The target is a NUDIX domain-containing protein.

Target sequence: MAGKRDFGMGQIVEAVSAGAIILREVEGKLKIALAQHQKSPDDWALPKGHVEPGETIEQTARREVYEETGLSNIQLIKYLGLVTRQSVRDTGVIQLKKIHYYLAYSPIGHSEELPTDAKFKGVAWFTPEEILALVPHKEDLTFLKEQLEPLFS

Starting nanobody, numbered sequentially along its chain: QVQLQESGGGSVQAGGSLRLSCVASGSISSILITDWYRQAPGKQRELVAGISLDGNTQYGDFVKGRFTISRDNAKNTVYLQMDSLKPEDTAVYYCAALVLIGPWRLSDYWGHGTQVTVSS

Backbone model:
């Protein structure tokens, strides 16, 4: 029952997701993983997905990273924070998405890097400058700038 | 520039305990992760335990609750408490640190290793 709330004008439906900003050193440069969606070669996203019943935020982040990128055995460095996105459906229902992100590290050679989620076809590694051009949502871009710049300045 | 010095290795009977220490010096505020690895002759180096900046820990599957990683920030030291030691734990144990060495640059730093020998 998103559960006891009436689905109509002015109703709020909350969804909680978790994911990670995953670091790797590639040829002397720090890079960040993005997952590639099946439906478009330019459709890149930070790996994340919905929290399932019985999961912690950390467990969700690890599972969604594995499913969307094939990266296993990531080392969590720290919890970074929460991104909130809001949209309004045609019914007038407000959808509030809360996405928790961890900073993590994945060394080369630990994983096959093959997604198990059919919506995704691969993972690639980008410099911080490149991801600012590839990540589509303003909220995610603002979060990345706020969280990554102080750590790496 | 981070320097890592391991200590606490040695010989012990099966079922015994050892505590390894890894003392860090240099630019230690830039350390993101400190790990213990081990390598036995003829085997690949494998993760034993790691501790992150937030205190998040992880362990290799073979540890099965026998080892505990911890950190004393006042002493810049990461410990590996090893209990219920088995002959298969015999290896050289290395301390390693993942360090932020400049804007958008990471580097791994490694200690020289300390021998652990467990006799039956």
């Amino acid at each position: 029952m998103a559960g006891k709330r009436d689905f109509g004008m002015g109703q709020i439906v909350e969804a909680v997701s978790a994911g990670a900003i995953i670091l790797r050193e590639v040829e002397g440069k720090l890079k960040i993983a993005l997952a590639q969606h099946q439906k478009s070669p330019d459709d890149w996203a930070l790996p994340k997905g919905h929290v399932e019943p019985g999961e912690t935020i950390e467990q969700t982040a690890r599972r969604e990273v594995y499913e969307e990128t094939g990266l296993s055995n990531i080392q969590l460095i720290k919890y970074l924070g929460l991104v909130t996105r809001q949209s309004v459906r045609d019914t007038g229902v407000i959808q509030l998405k809360k996405i928790h992100y961890y900073l993590a590290y994945s060394p080369i050679g630990h994983s096959e890097e093959l997604p198990t989620d059919a919506k995704f076809k691969g993972v690639a590694w980008f410099t911080p400058e490149e991801i600012l051009a590839l990540v589509p949502h303003k909220e995610d871009l603002t979060f990345l700038k706020e969280q990554l710049e102080p750590l790496f300045s | 520039q981070v320097q890592l010095q391991e200590s606490g290795g040695g010989s012990v009977q099966a079922g015994g305990s050892l505590r390894l220490s890894c003392v860090a010096s240099g630019s230690i505020s830039s350390i993101l992760i400190t790990d213990w690895y081990r390598q036995a002759p003829g085997k690949q180096r494998e993760l034993v335990a790691g501790i992150s900046l937030d205190g998040n820990t992880q362990y290799g599957d073979f540890v099965k609750g026998r080892f505990t990683i911890s950190r004393d920030n006042a002493k810049n030291t990461v410990y590996l408490q090893m209990d219920s030691l088995k002959p298969e734990d015999t290896a050289v144990y290395y301390c390693a640190a993942l360090v932020l060495i400049g804007p958008w640059r990471l580097s791994d730093y490694w200690g020289h290793g300390t021998q652990v020998t467990v006799s039956s």

Nothing here has been measured: the structures and binding outcomes are all computed predictions.

The first trial changes binder leucine 98 to phenylalanine and leucine 106 to tyrosine, both in CDR3. Leu98 rests against target Tyr105, and Leu106 against target Leu23 and Leu30. Predicted binding is greatly reduced, and the starting design remains the incumbent. The variant has no reliable placement on the target. The larger rings may crowd sites that suit leucine, though this trial cannot separate their effects.

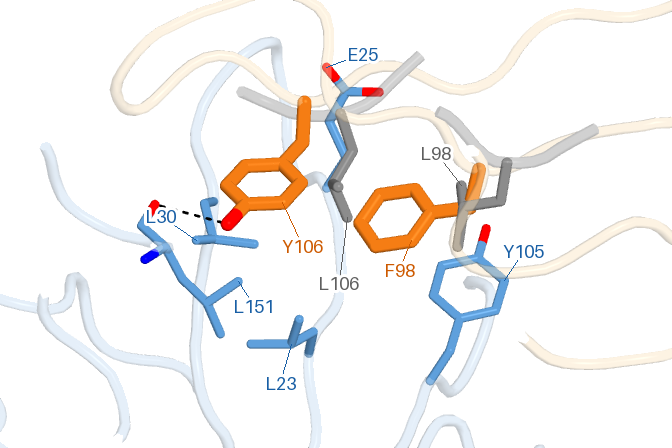
Leucine 98 to phenylalanine and leucine 106 to tyrosine near target Leu23, Leu30 and Tyr105, with old side chains gray, new ones orange and target residues blue. Here and below, any dashes link polar atoms that lie close in one sampled model; some don't hold up in repeat predictions, and the text doesn't count them.

The second trial changes isoleucine 33 to leucine in CDR1 and aspartate 108 to arginine in CDR3. Ile33 lies against target Gln75, Ile77 and Tyr105, while Asp108 only grazes that tyrosine. Predicted binding is improved, and both replacements are carried forward. Leu33 keeps the same partners, and Arg108 lightly contacts target Gln75 and Tyr105. Leucine's different branching or arginine's longer reach could be responsible.

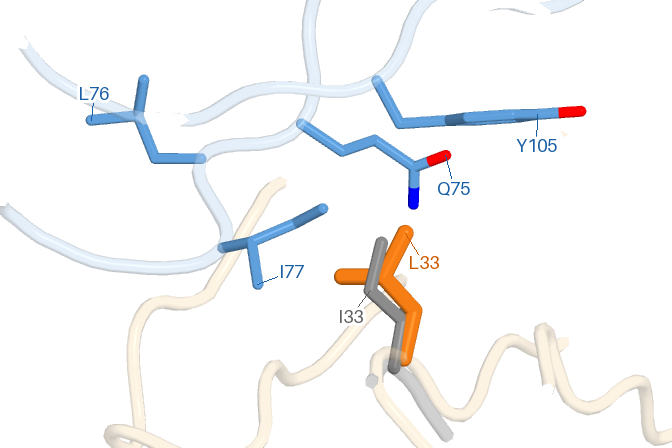
Isoleucine 33 to leucine, beside target Gln75, Leu76, Ile77 and Tyr105.

The third trial changes leucine 33 to aspartate and aspartate 35 to isoleucine, both in CDR1. Leu33 contacts target Gln75, Ile77 and Tyr105, and Asp35 hydrogen-bonds to that glutamine. The variant scores far below the incumbent, and no dependable binding arrangement emerges. Putting a charge against a largely nonpolar patch and removing a hydrogen-bond acceptor are both plausible costs.

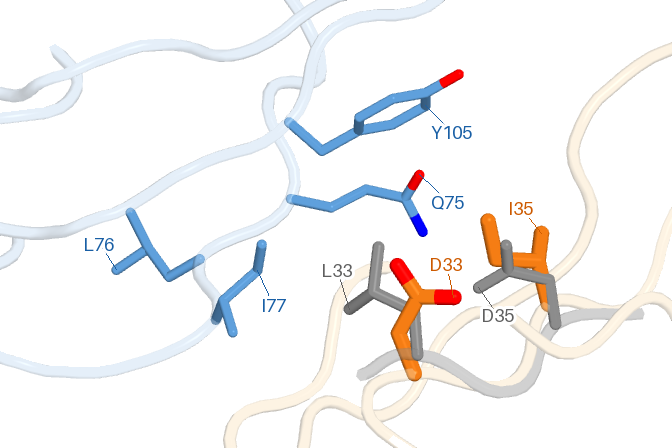
Leucine 33 to aspartate and aspartate 35 to isoleucine, overlaid on the earlier design's pose near target Gln75, Ile77 and Tyr105.

The fourth trial changes glycine 55 to aspartate in CDR2 and leucine 106 to isoleucine in CDR3. Gly55 has no lasting contact with the target, whereas Leu106 leans on target Leu30. The result is a better predicted binder and becomes the incumbent. Ile106 meets target Glu25 as well as Leu30, Asp55 finds no consistent partner, and binder Leu32 leaves target Ile77. The broader packing at 106 may explain the gain, but a contribution from Asp55 cannot be excluded.

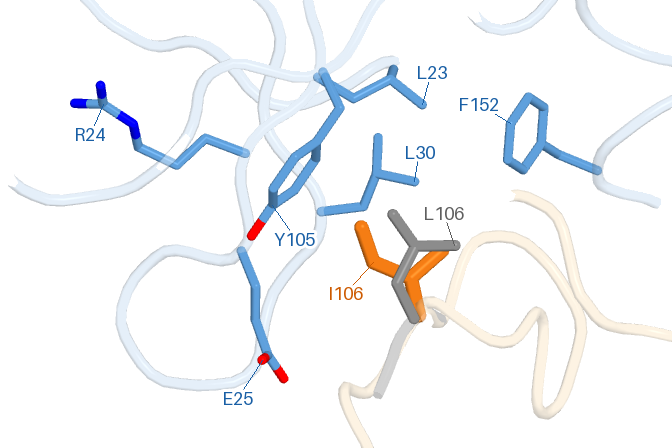
Leucine 106 to isoleucine, with target Leu23, Glu25 and Leu30 among the surrounding residues.

The fifth trial changes tryptophan 104 to phenylalanine and isoleucine 106 to valine in CDR3. Trp104 spans target Pro128, Leu148, Glu149 and Phe152, and its backbone hydrogen-bonds to that of Phe152. Ile106 touches target Glu25 and Leu30. Predicted binding is sharply reduced. Val106 keeps its partners and binder Leu32 regains target Ile77, but Phe104 reaches only Pro128 and Phe152 and lacks the backbone bond. The smaller ring probably underfills this helical surface, although the valine may also contribute.

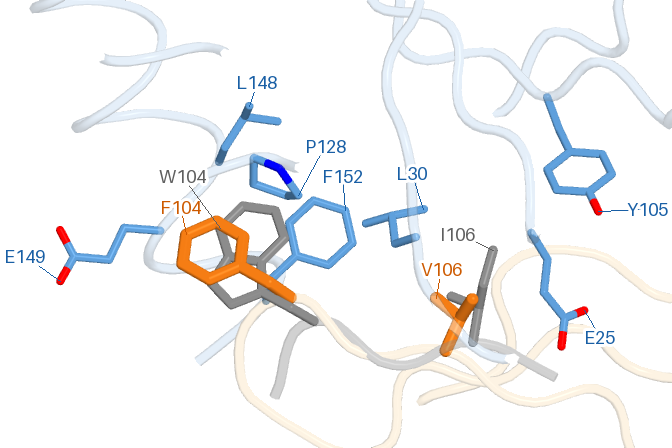
Tryptophan 104 to phenylalanine and isoleucine 106 to valine, among target Glu25, Leu30, Pro128, Leu148, Glu149 and Phe152.

The sixth trial changes glutamine 58 to asparagine in CDR2 and leucine 100 to phenylalanine in CDR3. Gln58 contacts target Asn73 and Gln75 and hydrogen-bonds to target Arg62 and the Asn73 backbone; Leu100 sits against target Phe152. The variant scores below the incumbent. Asn58 retains Arg62 and Gln75 but loses Asn73. Phe100 adds target Leu151, while binder Trp104 loses its backbone bond. The shorter amide or a displaced CDR3 may outweigh the added packing.

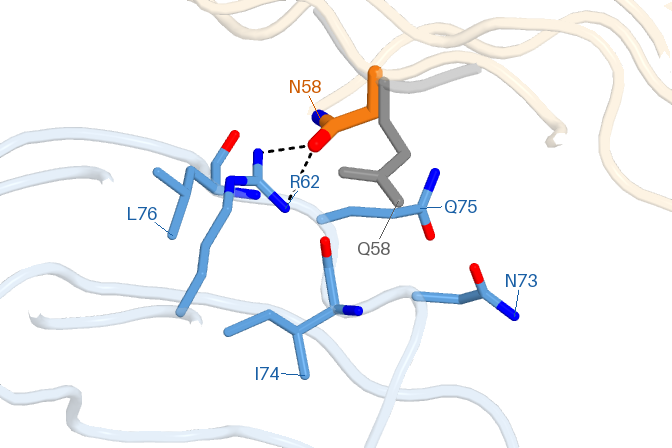
Glutamine 58 to asparagine, near target Arg62, Asn73 and Gln75.

The seventh trial changes serine 107 to threonine, at a CDR3 position that just brushes target Glu25. This gives a poorer predicted binder. The local contact stays marginal, but binder Leu33 loses target Tyr105, and binder Gln58 loses its bond to the target Asn73 backbone. These distant losses suggest that the branched side chain shifts how the nanobody sits.

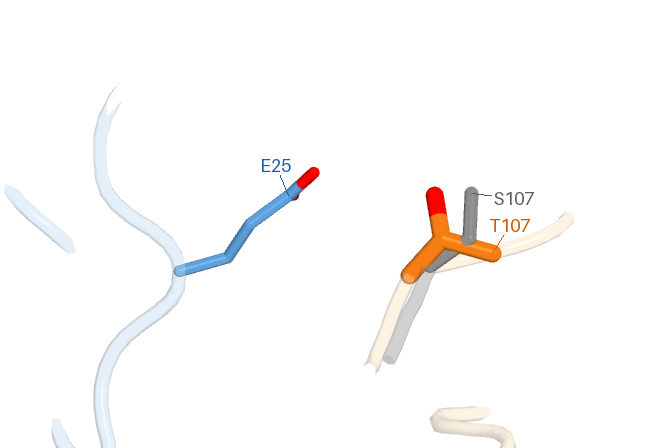
Serine 107 to threonine, beside target Glu25.

The eighth trial changes binder leucine 33 to methionine and aspartate 35 to leucine. The old residues supply, respectively, packing against target Gln75, Ile77 and Tyr105 and a hydrogen bond to Gln75. Predicted binding is greatly reduced, and the complex is too uncertain for contacts to be assigned. As in the third trial, position 35 loses its polar group, which suggests that the bond matters, though both trials also alter position 33.

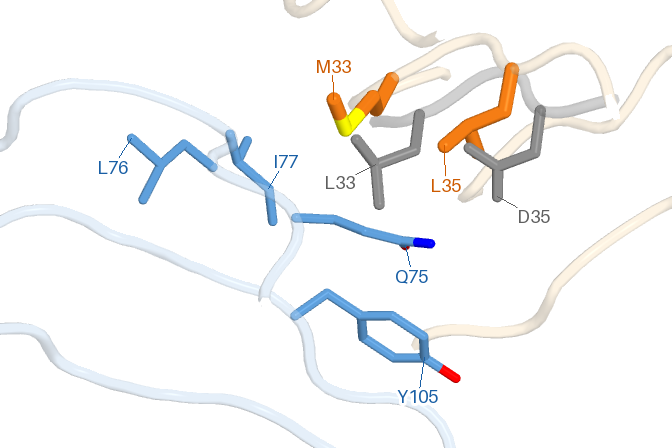
Leucine 33 to methionine and aspartate 35 to leucine, near target Gln75, Ile77 and Tyr105.

The ninth trial changes binder leucine 33 to glycine and isoleucine 106 to proline. Leu33 covers target Gln75, Ile77 and Tyr105, and Ile106 meets target Glu25 and Leu30. The variant is a much poorer predicted binder and cannot be positioned with confidence. Glycine removes a packing side chain, while proline restricts the backbone and removes its amide hydrogen; either could unsettle a binding loop.

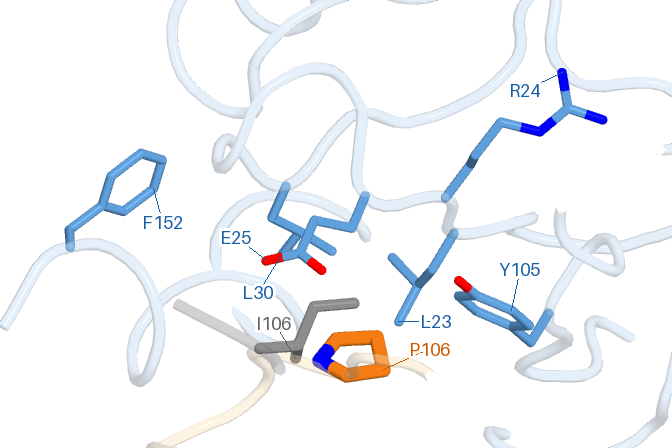
Isoleucine 106 to proline, near target Leu23, Glu25 and Leu30.

The tenth trial changes leucine 33 to tyrosine in CDR1 and asparagine 56 to glycine in CDR2. Leu33 touches target Gln75, Ile77 and Tyr105, and Asn56 touches target Leu76. The pair scores far below the incumbent. Tyr33 contacts Gln75 and Leu76 only, Gly56 has no stable partner, and binder Gln58 loses its hydrogen bonds and its contact with Gln75. New hydrogen bonds join binder Tyr37, Leu53 and Asp54 to target Gln75, the Ile77 backbone and the Tyr79 backbone, respectively. The interface seems to rearrange, perhaps around the bulky ring, at a cost the new bonds do not repay.

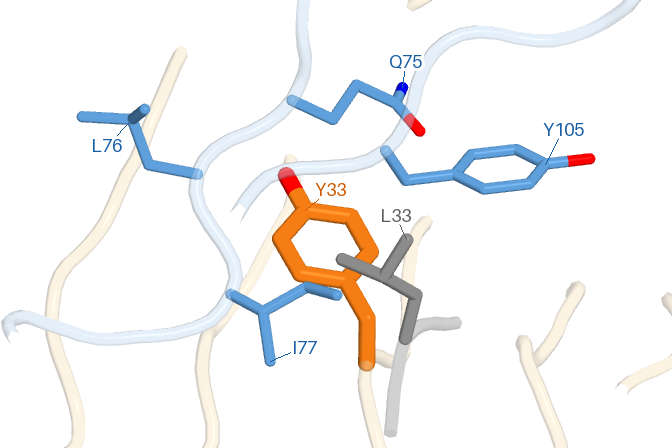
Leucine 33 to tyrosine, beside target Gln75, Leu76, Ile77 and Tyr105.

The eleventh trial changes leucine 98 to aspartate and serine 107 to aspartate in CDR3. Leu98 lies against target Tyr105, and Ser107 skims target Glu25. Predicted binding is severely reduced, with no trustworthy placement of the binder. One carboxylate replaces a nonpolar partner of the tyrosine ring and the other may be repelled by Glu25, so both could be unfavorable.

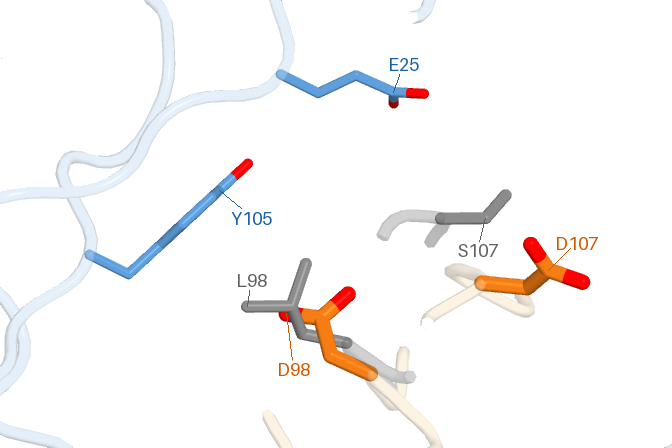
Leucine 98 to aspartate and serine 107 to aspartate, overlaid on the earlier design's pose near target Glu25 and Tyr105.

The twelfth trial changes proline 103 to isoleucine in CDR3. Pro103 makes only glancing contact with target Phe152. The replacement scores far below the incumbent. Ile103 is equally peripheral, but binder Trp104 loses its backbone bond to Phe152, and binder Gln58 its bond to target Arg62. Proline's rigidity probably holds the loop in a shape that presents the neighboring tryptophan.

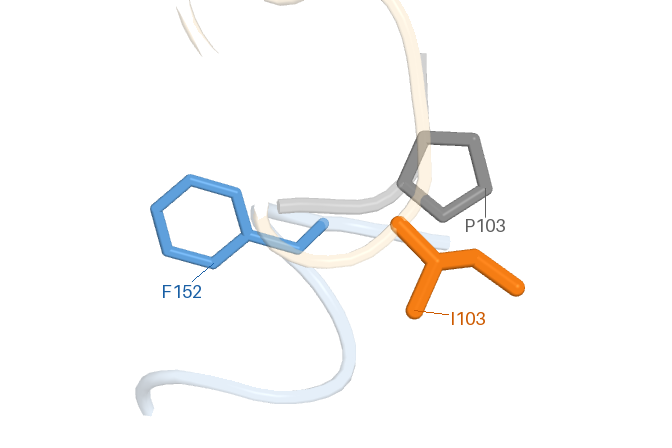
Proline 103 to isoleucine, beside target Phe152.

The thirteenth trial changes binder leucine 98 to phenylalanine alone, at the contact with target Tyr105. Predicted binding is greatly reduced. Phe98 still meets Tyr105, while binder Trp104 trades target Glu149 for target Ile32. The larger side chain may push CDR3 out of position. This replacement could therefore account for part of the first trial's loss, although the surrounding sequence differs.

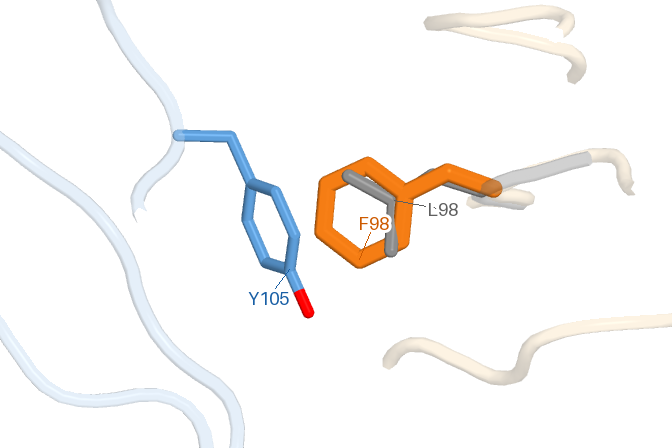
Leucine 98 to phenylalanine, beside target Tyr105.

The fourteenth trial changes glycine 102 to aspartate and arginine 108 to lysine in CDR3. Gly102 grazes target Phe152, and Arg108 lightly touches target Gln75 and Tyr105. A poorer predicted binder results. Asp102 stays marginal and Lys108 brushes only Tyr105. Binder Leu32 regains target Ile77, but binder Gln58 loses target Arg62, and binder Trp104 loses target Glu149 and the backbone bond. The turn may need glycine's freedom, or lysine may substitute poorly for arginine.

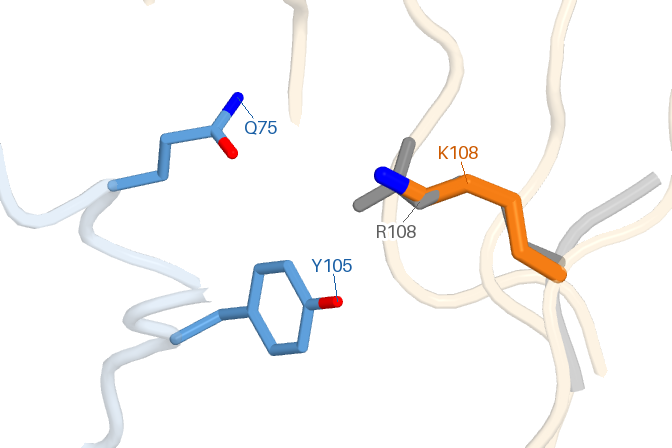
Arginine 108 to lysine, near target Gln75 and Tyr105.

The fifteenth trial changes leucine 53 to phenylalanine in CDR2, where Leu53 rests on target Ile77. The variant scores above the incumbent and replaces it. Phe53 keeps Ile77, which binder Asn56 now also contacts. Binder Leu32 reaches target Phe152, and binder Trp104 gains a backbone hydrogen bond with target Leu30. The broader ring may seat the loops more snugly, since the new contacts all appear at other positions.

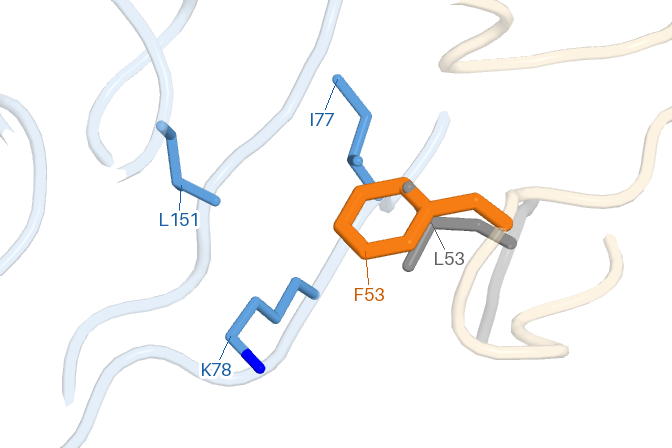
Leucine 53 to phenylalanine, near target Ile77, Lys78 and Leu151.

The best design overall carries Leu33, Phe53, Asp55, Ile106 and Arg108. It is a far better predicted binder than the start, and its interface is modelled with confidence.

Final sequence: QVQLQESGGGSVQAGGSLRLSCVASGSISSILLTDWYRQAPGKQRELVAGISFDDNTQYGDFVKGRFTISRDNAKNTVYLQMDSLKPEDTAVYYCAALVLIGPWRISRYWGHGTQVTVSS

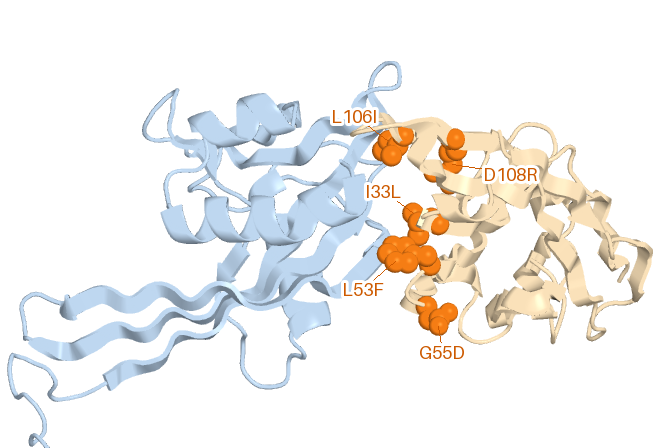
The whole final complex, with the target pale blue, the binder pale orange and side chains that differ from the start as orange spheres.

The predictions favor a binder that covers both the target's strands around Gln75, Ile77 and Tyr105 and its helical surface around Pro128, Leu148 and Phe152. On the strands, they favor nonpolar binder side chains of fitting size: leucine at 33 and 98, phenylalanine at 53, and isoleucine at 106 against target Glu25 and Leu30. Polar residues complete the fit. In the final model, binder Asp35 hydrogen-bonds to target Gln75, binder Ser52, Asn56 and Gln58 to the backbone of target Leu76 or Ile77, and binder Arg108 to target Tyr105. On the helical side, the favored anchor is the large ring of binder Trp104, with Leu32 and Leu100 sharing target Phe152 and Pro103 probably shaping the loop.

Single replacements argue against isoleucine at binder position 103, phenylalanine at 98 and threonine at 107. With less certainty, because they come from paired replacements, the predictions also disfavor a nonpolar residue at 35, shorter side chains at 58 and 104, aspartate at 33 or 98, and marked changes of size or backbone freedom at 33, 102 and 106.